Scientist: The target is a Streptococcus ABC transporter ATP-binding protein, or a domain of it: MKQVVAILPQENTVVADLKVNELLNFFQSIYLNSLSNQEIDVLLKFTDKQKEQLASKLSGGQKRLLSFVLALIGRPKILFLDEPTSAMDTSTRQHFWEVVDELKKNGVTIVYSSHYIEEVEHTADRILVLHKGELIRDTTPYAMRSEEQEKHFTIPLSYRAIVEDLPEATEIEIKQSALSFATKEASKVWQVLIHNGCTIEEIEVRNRTLLDSIFETVQE

The starting minibinder is: SKPEELVKLIVELVRKYPKIDDARKVIEKTKDPETKEILEAFLEFFEEPGGYIDFILAIRYAQ

Predicted structure:
Amino acid sequence: MKQVVAILPQENTVVADLKVNELLNFFQSIYLNSLSNQEIDVLLKFTDKQKEQLASKLSGGQKRLLSFVLALIGRPKILFLDEPTSAMDTSTRQHFWEVVDELKKNGVTIVYSSHYIEEVEHTADRILVLHKGELIRDTTPYAMRSEEQEKHFTIPLSYRAIVEDLPEATEIEIKQSALSFATKEASKVWQVLIHNGCTIEEIEVRNRTLLDSIFETVQE
Amino acid sequence: SKPEELVKLIVELVRKYPKIDDARKVIEKTKDPETKEILEAFLEFFEEPGGYIDFILAIRYAQ
């Protein structure tokens, strides 16, 4: 049996009450050209003890990684992954992306969903944003970095009057005890704030993010 | 290349057919078996009642 495509759904598939190695062997038997035991060991990084465990007794992150490796056994040309890292700790997530990088180098196409927008910014080659059944953004991390000239300031509310008089300040928002705004003229804004007694310890400045871009589009 | 062609196909489907029911009809008419299998898997992955819902779809591929 030759595999073209594999899907990793959001919820780990209910797996028969089998040991990890029994599942791996079963999936290897389905496909004409499956991953070898050595290839699986590199991808999964389970100990012999973990491979003797029932799959149902693995942690959530271990189950997710196992489900991901099972999807790879048939050597698919394209993968559809639904929130693949949601249950993973930091080290497992890093390993997952290293595997994805290797798959990409070998010509595999990976299409994935995520609610971790910062992760998508750092891991994707192309990003599609959908809102209410419409494609509202089709971009790349490179295009976003090339467009990133805006800075977002967060400062004490006591400087509100000064900022409201600044034509360079846009999207002015007040939340609790802080004032936030965007500007493409950060140096000019900083000079005005310093002149009026604002200190560097009072200021938070960040670059525009994919999240900011999405919110700007949706709020229209 | 083949990865770029697959990505183009997925993007065109998302762009042209914002409703899943409409996309399914086009996929049913697709004659190439491999292409049809990929598109059906994409819809299964992407399916929500009443159409596409707010989320971010990311693609990683070799150029």
């Amino acid at each position: 049996m030759k595999q073209v495509v594999a899907i990793l759904p959001q919820e780990n598939t209910v797996v028969a009450d089998l040991k990890v190695n029994e599942l791996l062997n079963f999936f290897q038997s389905i496909y004409l050209n499956s991953l070898s035991n050595q290839e699986i060991d590199v991808l999964l990084k389970f100990t012999d003890k973990q491979k003797e465990q029932l799959a149902s007794k693995l942690s959530g992150g271990q189950k997710r990684l196992l489900s991901f490796v099972l999807a790879l056994i048939g050597r698919p040309k394209i993968l559809f992954l639904d929130e693949p890292t949601s249950a993973m700790d930091t080290s497992t997530r890093q390993h997952f992306w290293e595997v994805v990088d290797e798959l990409k180098k070998n010509g595999v196409t990976i299409v994935y969903s995520s609610h971790y927008i910062e992760e998508v910014e750092h891991t994707a080659d192309r990003i599609l944003v959908l809102h209410k059944g419409e494609l509202i953004r089709d971009t790349t991390p490179y295009a976003m970095r090339s467009e990133e000239q805006e800075k977002h300031f967060t400062i004490p509310l006591s400087y509100r009057a000064i900022v409201e008089d600044l034509p360079e300040a846009t999207e002015i928002e007040i939340k609790q005890s802080a004032l936030s705004f965007a500007t493409k003229e950060a140096s000019k804004v900083w000079q005005v704030l310093i002149h009026n007694g604002c200190t560097i310890e009072e200021i938070e400045v960040r670059n525009r993010t994919l999240l900011d871009s999405i919110f700007e589009t949706v709020q229209e | 290349s083949k990865p770029e062609e697959l990505v183009k196909l997925i993007v065109e489907l998302v762009r042209k057919y914002p409703k899943i029911d409409d996309a399914r009809k086009v996929i049913e008419k697709t004659k190439d078996p491999e292409t049809k299998e990929i598109l059906e898997a994409f819809l299964e992955f992407f399916e929500e009642p009443g159409g596409y819902i707010d989320f971010i779809l990311a693609i990683r591929y070799a150029q």

Where do they meet?

Colleague: Binder residues 55 to 60 form a strand that hydrogen bonds to the target's backbone at Ile110 to Ser114 and Asp125 to Leu130. Two binder helices cover hydrophobic target residues, including Phe80, Leu128 and Leu130. Every structure and effect on binding here comes from computation, not experiment. Each candidate is compared with the parent sequence, the best design so far.

Scientist: Does aspartate 54 to alanine, with alanine 62 to valine, favour or disfavour binding?

Colleague: It disfavours predicted binding. In the loop before the binder's strand, Asp54 rests against target His131 and hydrogen bonds to target Lys132's backbone. Alanine loses both contacts, and Val62, beyond the strand, finds no lasting partner. Either mutation could be responsible.

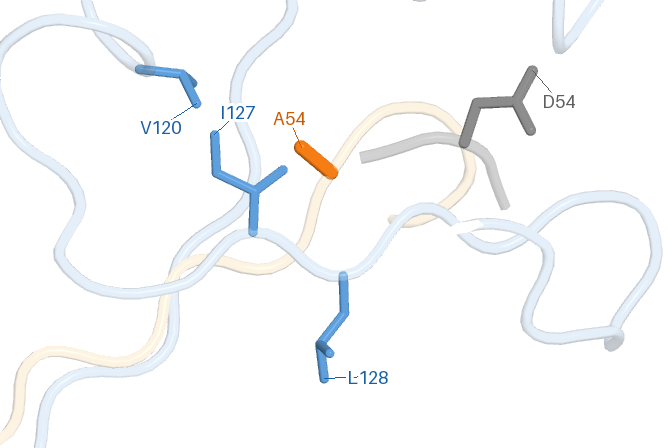
Aspartate 54 to alanine, with the old binder overlaid on the new pose, the old side chain gray, the new orange, and target Val120, Ile127 and Leu128 blue. Each close-up shows one of several predicted models, with close polar atoms joined by dashes; only those that persist from model to model count as bonds in the text.

Scientist: What happens with glutamate 37 to aspartate and isoleucine 56 to tryptophan?

Colleague: Modelled binding gets weaker. The shorter Asp37, in helix 3, loses target Val4 and only grazes Val5. Trp56 reaches target His115 and Ile214 but gives up Val120 and the backbone bond to Ser114, suggesting that its bulk disturbs the strand.

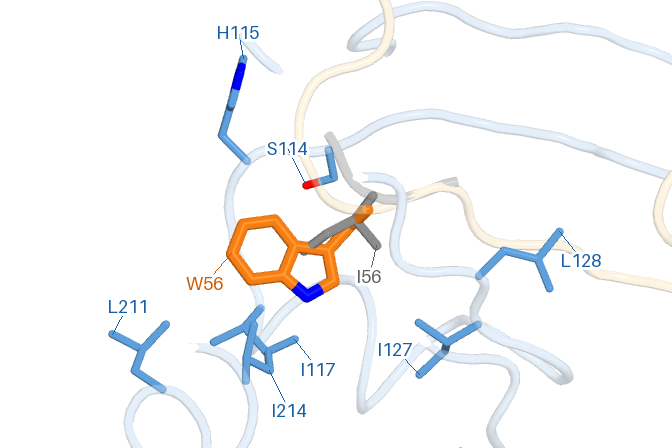
Isoleucine 56 to tryptophan, near target Ser114, His115, Ile117 and Ile214.

Scientist: What is the impact of isoleucine 56 to tryptophan with aspartate 54 to asparagine?

Colleague: Predicted binding strength decreases. Asn54 keeps aspartate's contacts, while Trp56 again loses target Ser114 and Val120. That casts suspicion on tryptophan, though it is never tested alone.

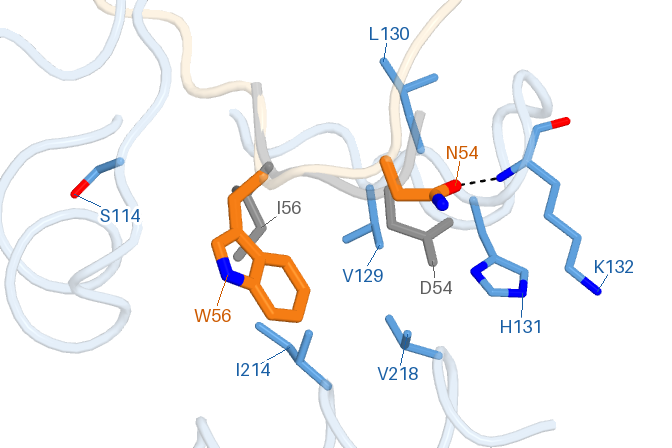
Isoleucine 56 to tryptophan and aspartate 54 to asparagine, near target Ser114, Val129, His131 and Lys132.

Scientist: What does isoleucine 10 to asparagine do to affinity?

Colleague: It sharply reduces predicted affinity. Ile10, in helix 1, lies against target Phe80, whereas asparagine makes no stable contact. A polar amide is probably poor cover for that aromatic ring.

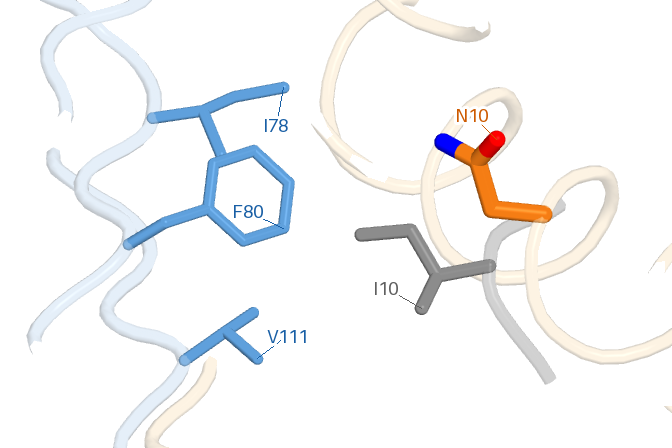
Isoleucine 10 to asparagine, near target Ile78, Phe80 and Val111.

Scientist: Is alanine 41 to glutamine favourable or unfavourable?

Colleague: Unfavourable, the model predicts. Ala41, in helix 3, nestles among target Val5, Ile7 and Phe80. Glutamine loses Ile7 and only brushes the others, so it seems too long or too polar for the space.

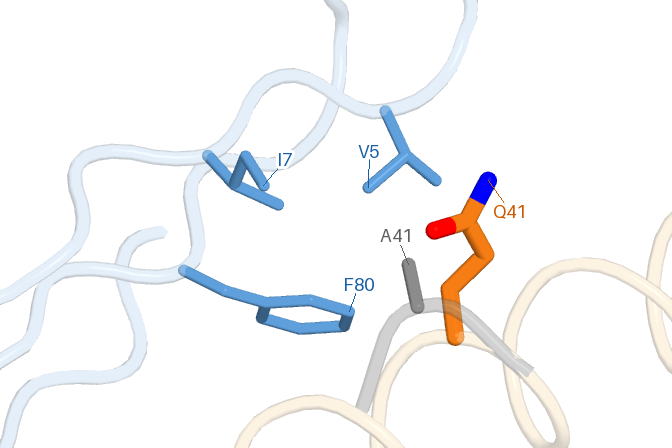
Alanine 41 to glutamine, near target Val5, Ile7 and Phe80.

Scientist: What happens if we combine tyrosine 17 to phenylalanine, alanine 58 to glycine and arginine 60 to lysine?

Colleague: Binding is expected to weaken. Position 17, in helix 1, has no lasting target contact either way. Gly58 keeps its backbone bond but loses packing against target Tyr112 and Val120, while Lys60 retains the salt bridge to target Asp101. These contacts don't single out a cause.

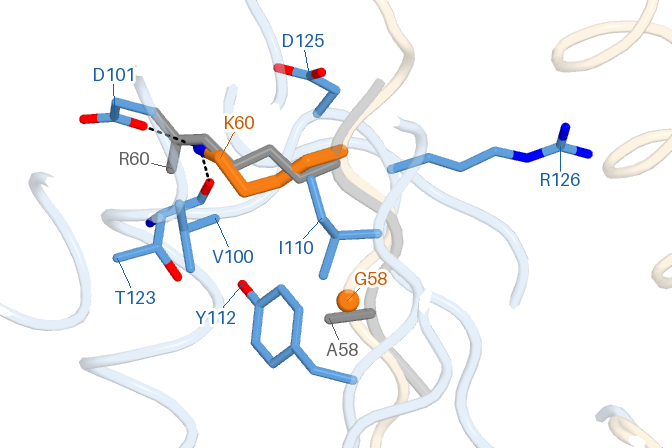
Arginine 60 to lysine and alanine 58 to glycine, near target Asp101, Tyr112 and Thr123.

Scientist: How does leucine 57 to phenylalanine affect binding strength?

Colleague: Computed strength decreases. This strand residue still holds target Leu128 but trades Val111 for Leu130, and neighbouring binder Ile56 loses target Ile117 and Val120. The larger ring may shift the strand.

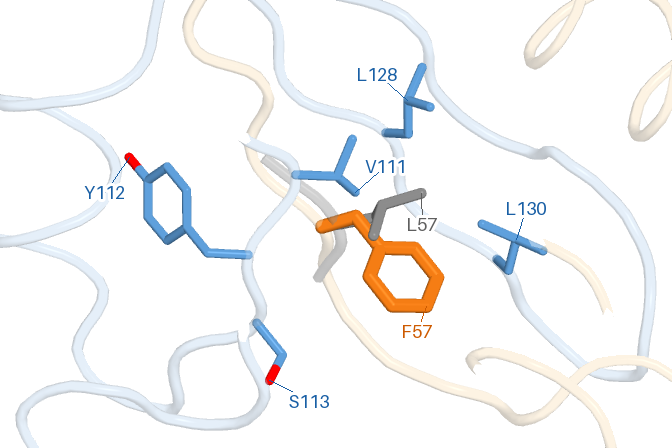
Leucine 57 to phenylalanine, near target Val111, Leu128 and Leu130.

Scientist: What does isoleucine 59 to glutamate do to affinity?

Colleague: It greatly reduces predicted affinity. Ile59 contacts target Val111 and pairs with the backbone of target Asp125 and Arg126. With glutamate, the binder cannot be placed reliably, so the new contacts are unknown. Burying a charge among hydrophobic residues is a plausible cost.

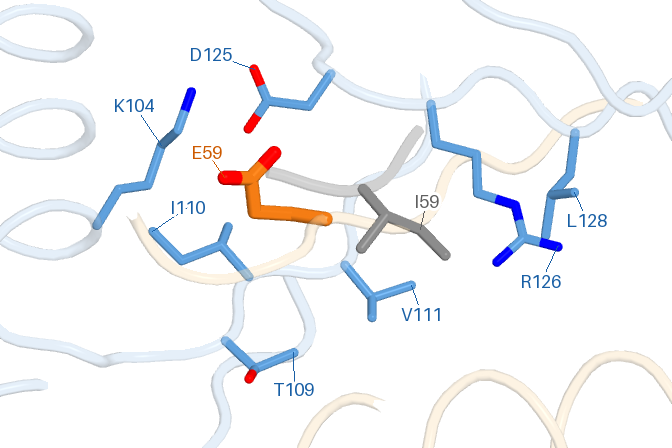
Isoleucine 59 to glutamate, with target Val111, Asp125, Arg126 and Leu128.

Scientist: Does alanine 58 to glycine alone favour or disfavour binding?

Colleague: It favours predicted binding and enters the parent sequence. The methyl group's contacts with target Tyr112 and Val120 disappear, but the backbone bond to Tyr112 stays. Binder Leu57 gains target Ser113 and Leu130, and binder Ile59 gains Leu128, so glycine may let the strand settle closer. The earlier triple's setback therefore seems to involve its other mutations.

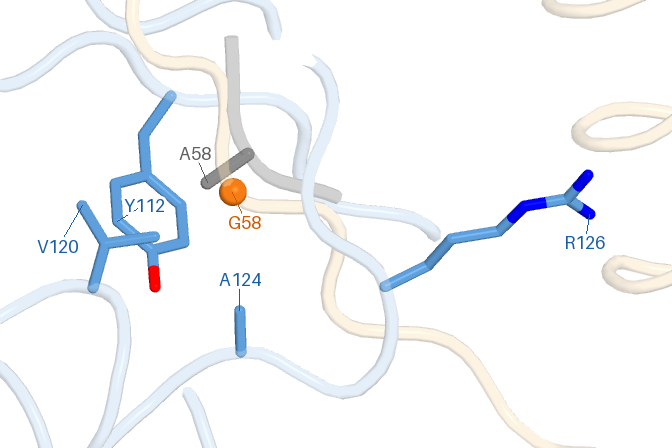
Alanine 58 to glycine, near target Tyr112, Val120 and Ala124.

Scientist: What happens with valine 14 to phenylalanine, arginine 60 to glutamate and alanine 62 to tyrosine?

Colleague: Modelled binding gets much weaker. In this parent sequence, Arg60 forms salt bridges with target Asp101 and Asp125. Glutamate pairs with target Lys104 instead, but sits near the negative Asp125. Phe14 keeps valine's partners, target Leu130 and Leu135, and Tyr62 only skims the surface. Charge reversal is a likely cause, though not isolated.

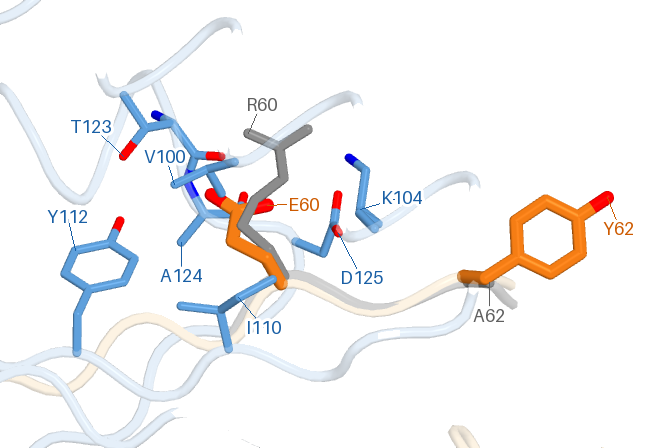
Arginine 60 to glutamate and alanine 62 to tyrosine, near target Lys104, Tyr112 and Asp125.

Scientist: What is the impact of isoleucine 38 to valine with phenylalanine 42 to isoleucine?

Colleague: Predicted binding strength falls steeply. Both helix 3 side chains shrink. Val38 keeps target Val5 but loses Val4 and Ile78. Ile42 still meets target Phe80, although binder Ile10 no longer does. Together they probably leave this hydrophobic patch underfilled.

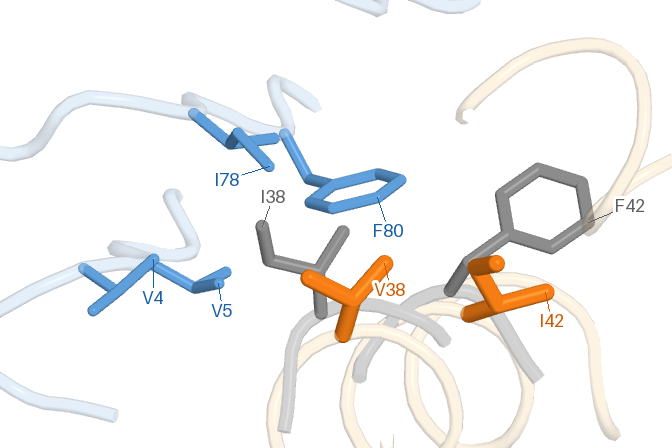
Isoleucine 38 to valine and phenylalanine 42 to isoleucine, near target Val4, Val5, Ile78 and Phe80.

Scientist: What does aspartate 54 to serine do to affinity?

Colleague: It lowers computed affinity a great deal. Serine keeps the hydrogen bond to target Lys132's backbone but loses both packing and hydrogen bonding with target His131. In this pose it may be too short to reach.

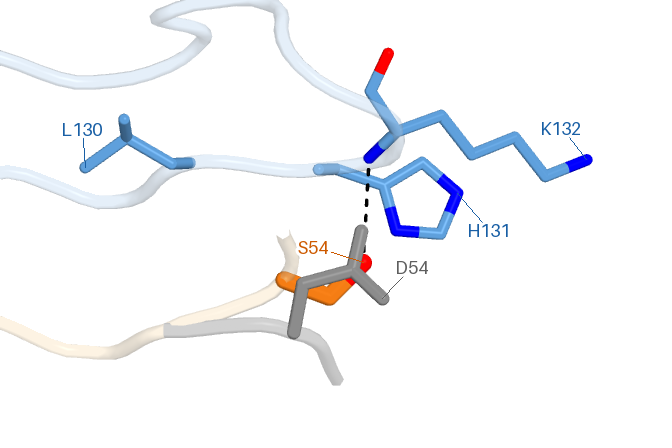
Aspartate 54 to serine, near target Leu130, His131 and Lys132.

Scientist: Do glutamate 37 to tyrosine, phenylalanine 55 to valine and arginine 60 to tyrosine together favour or disfavour binding?

Colleague: They strongly disfavour predicted binding. Tyr37 trades target Val4 for Met1 and Val5, and Val55 keeps its hold on target Leu130. Tyr60 packs widely, reaching target Trp97, but forfeits the salt bridges. Binder Glu34 also loses its bridge to target Lys77. Lost charge pairing may outweigh the added packing.

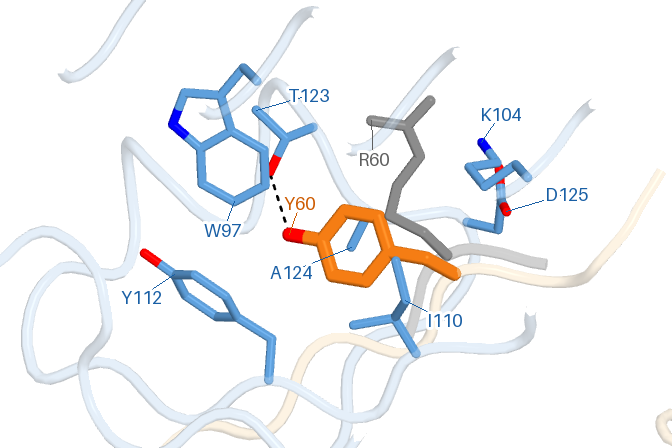
Arginine 60 to tyrosine, near target Trp97, Lys104, Tyr112 and Asp125.

Scientist: What happens if we go with arginine 60 to lysine and tyrosine 61 to tryptophan?

Colleague: Binding is predicted to get far weaker. Lys60 keeps the salt bridge to target Asp101 but not Asp125. Trp61, just past the strand, retains target Thr109 and Asp125 and adds Arg126. Such modest changes don't readily explain so large a drop.

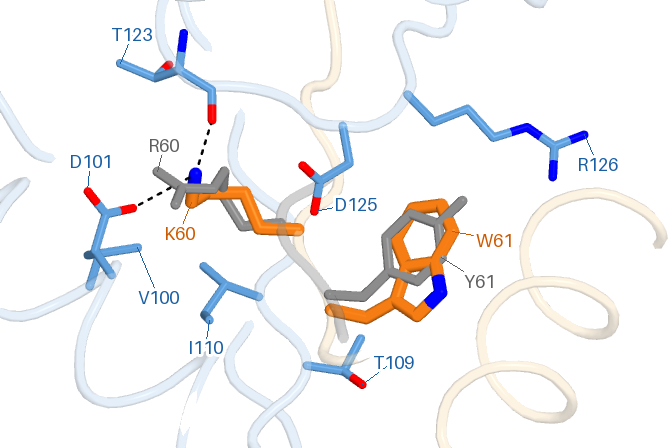
Arginine 60 to lysine and tyrosine 61 to tryptophan, near target Asp101, Thr109, Asp125 and Arg126.

Scientist: How does valine 7 to glutamine affect binding strength?

Colleague: Modelled strength decreases sharply. Val7, in helix 1, only grazes target Thr109 and Arg126, and glutamine grazes just Arg126. Direct contacts explain little, though a longer polar side chain might disturb how the helices sit.

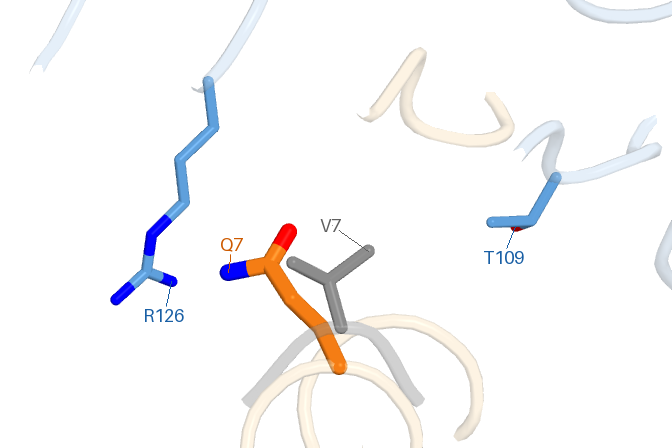
Valine 7 to glutamine, near target Thr109 and Arg126.

Scientist: What do isoleucine 53 to glutamate and alanine 62 to isoleucine do to affinity?

Colleague: They raise predicted affinity, and both join the parent sequence. Loop residue 53 stays peripheral, brushing target Leu130 and His131 instead of Leu211 and Ile214. Ile62 rests against target Lys104 and Lys105, where alanine hardly reaches Lys104. The lysines' hydrocarbon stems may suit isoleucine, but either mutation could supply the gain.

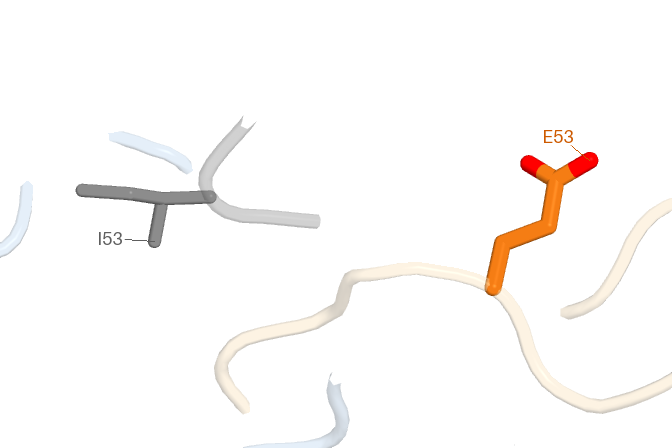
Isoleucine 53 to glutamate, with the old binder overlaid on the new pose and no target residue near enough to draw.

Scientist: Does tyrosine 52 to arginine, with arginine 60 to lysine and tyrosine 61 to tryptophan, favour or disfavour binding?

Colleague: The combination favours computed binding, and all three enter the parent sequence. Loop residue 52 gives up target Leu130 and a backbone bond to Gly133, and now just skims Lys132. Meanwhile binder Asp54 gains a backbone hydrogen bond to target His115, and binder Val14 and Pro18 gain target Leu128 and Glu134, respectively. Lys60 and Trp61 make much the same contacts as in their earlier, unfavourable pairing. The difference may lie in Arg52, the inherited Glu53 and Ile62, or their combination.

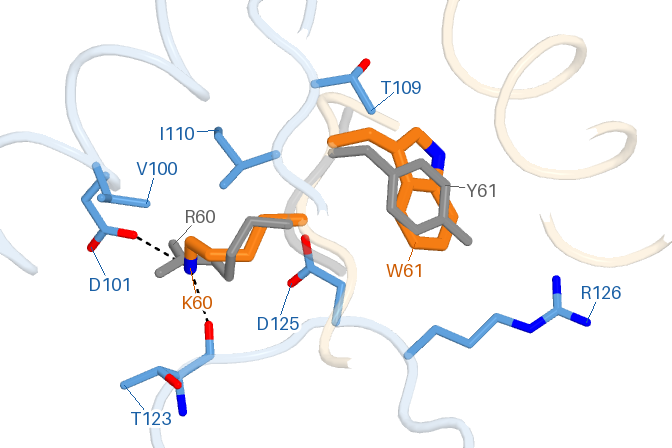
Arginine 60 to lysine and tyrosine 61 to tryptophan, near target Val100, Asp101, Asp125 and Arg126.

Scientist: What happens with glutamate 4 to lysine and aspartate 54 to serine?

Colleague: Predicted binding is roughly unchanged, so the parent sequence stays. Position 4, in helix 1, has no steady partner either way. Ser54 loses packing against target His131 but this time keeps hydrogen bonds to it and to target His115. That may be why serine is tolerated here despite its earlier cost.

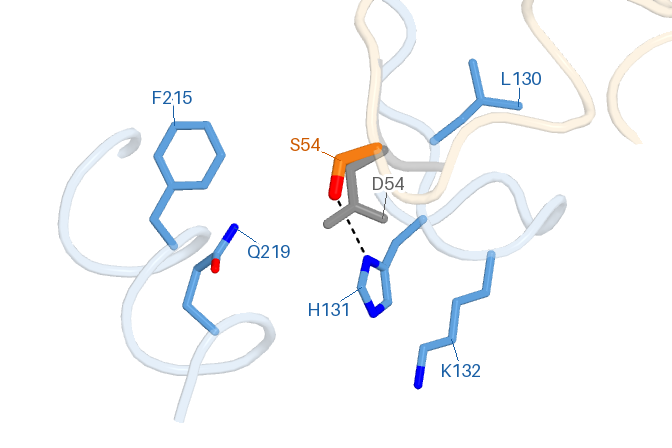
Aspartate 54 to serine, near target Leu130, His131, Lys132 and Phe215.

Scientist: Which design comes out best overall?

Colleague: The one carrying Arg52, Glu53, Gly58, Lys60, Trp61 and Ile62. Its interface is confidently modelled, and it is predicted to bind far better than the starting design: SKPEELVKLIVELVRKYPKIDDARKVIEKTKDPETKEILEAFLEFFEEPGGREDFILGIKWIQ

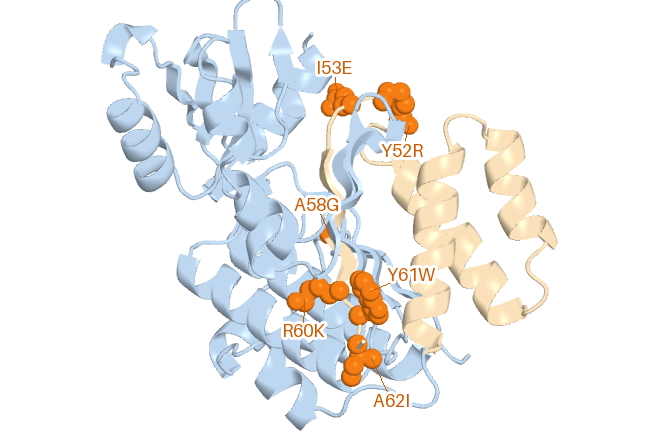
The whole final complex, with the target pale blue, the binder pale orange and side chains that differ from the start as orange spheres.

Scientist: So what does this target want from a binder?

Colleague: The predictions favour a strand paired with the target's backbone on both sides, with aliphatic Ile56, Leu57 and Ile59 around a tiny Gly58. They favour a positive residue at binder position 60, facing target Asp101, with the choice of arginine or lysine depending on the surrounding sequence. Binder position 54 does best when it engages target His131, and aspartate is the more dependable choice. On the helices, they favour hydrophobic Val7, Ile10, Ile38 and Phe42 and a small Ala41, around the target's Phe80 patch.

They argue against polar replacements at binder positions 7, 10 and 41, shrinking 38 and 42 together, aromatic bulk at 57 and probably 56, and negative charge at 59 and probably 60. Mutations near the strand's ends are worth revisiting when their neighbours change, because their predicted effects appear to depend on that context.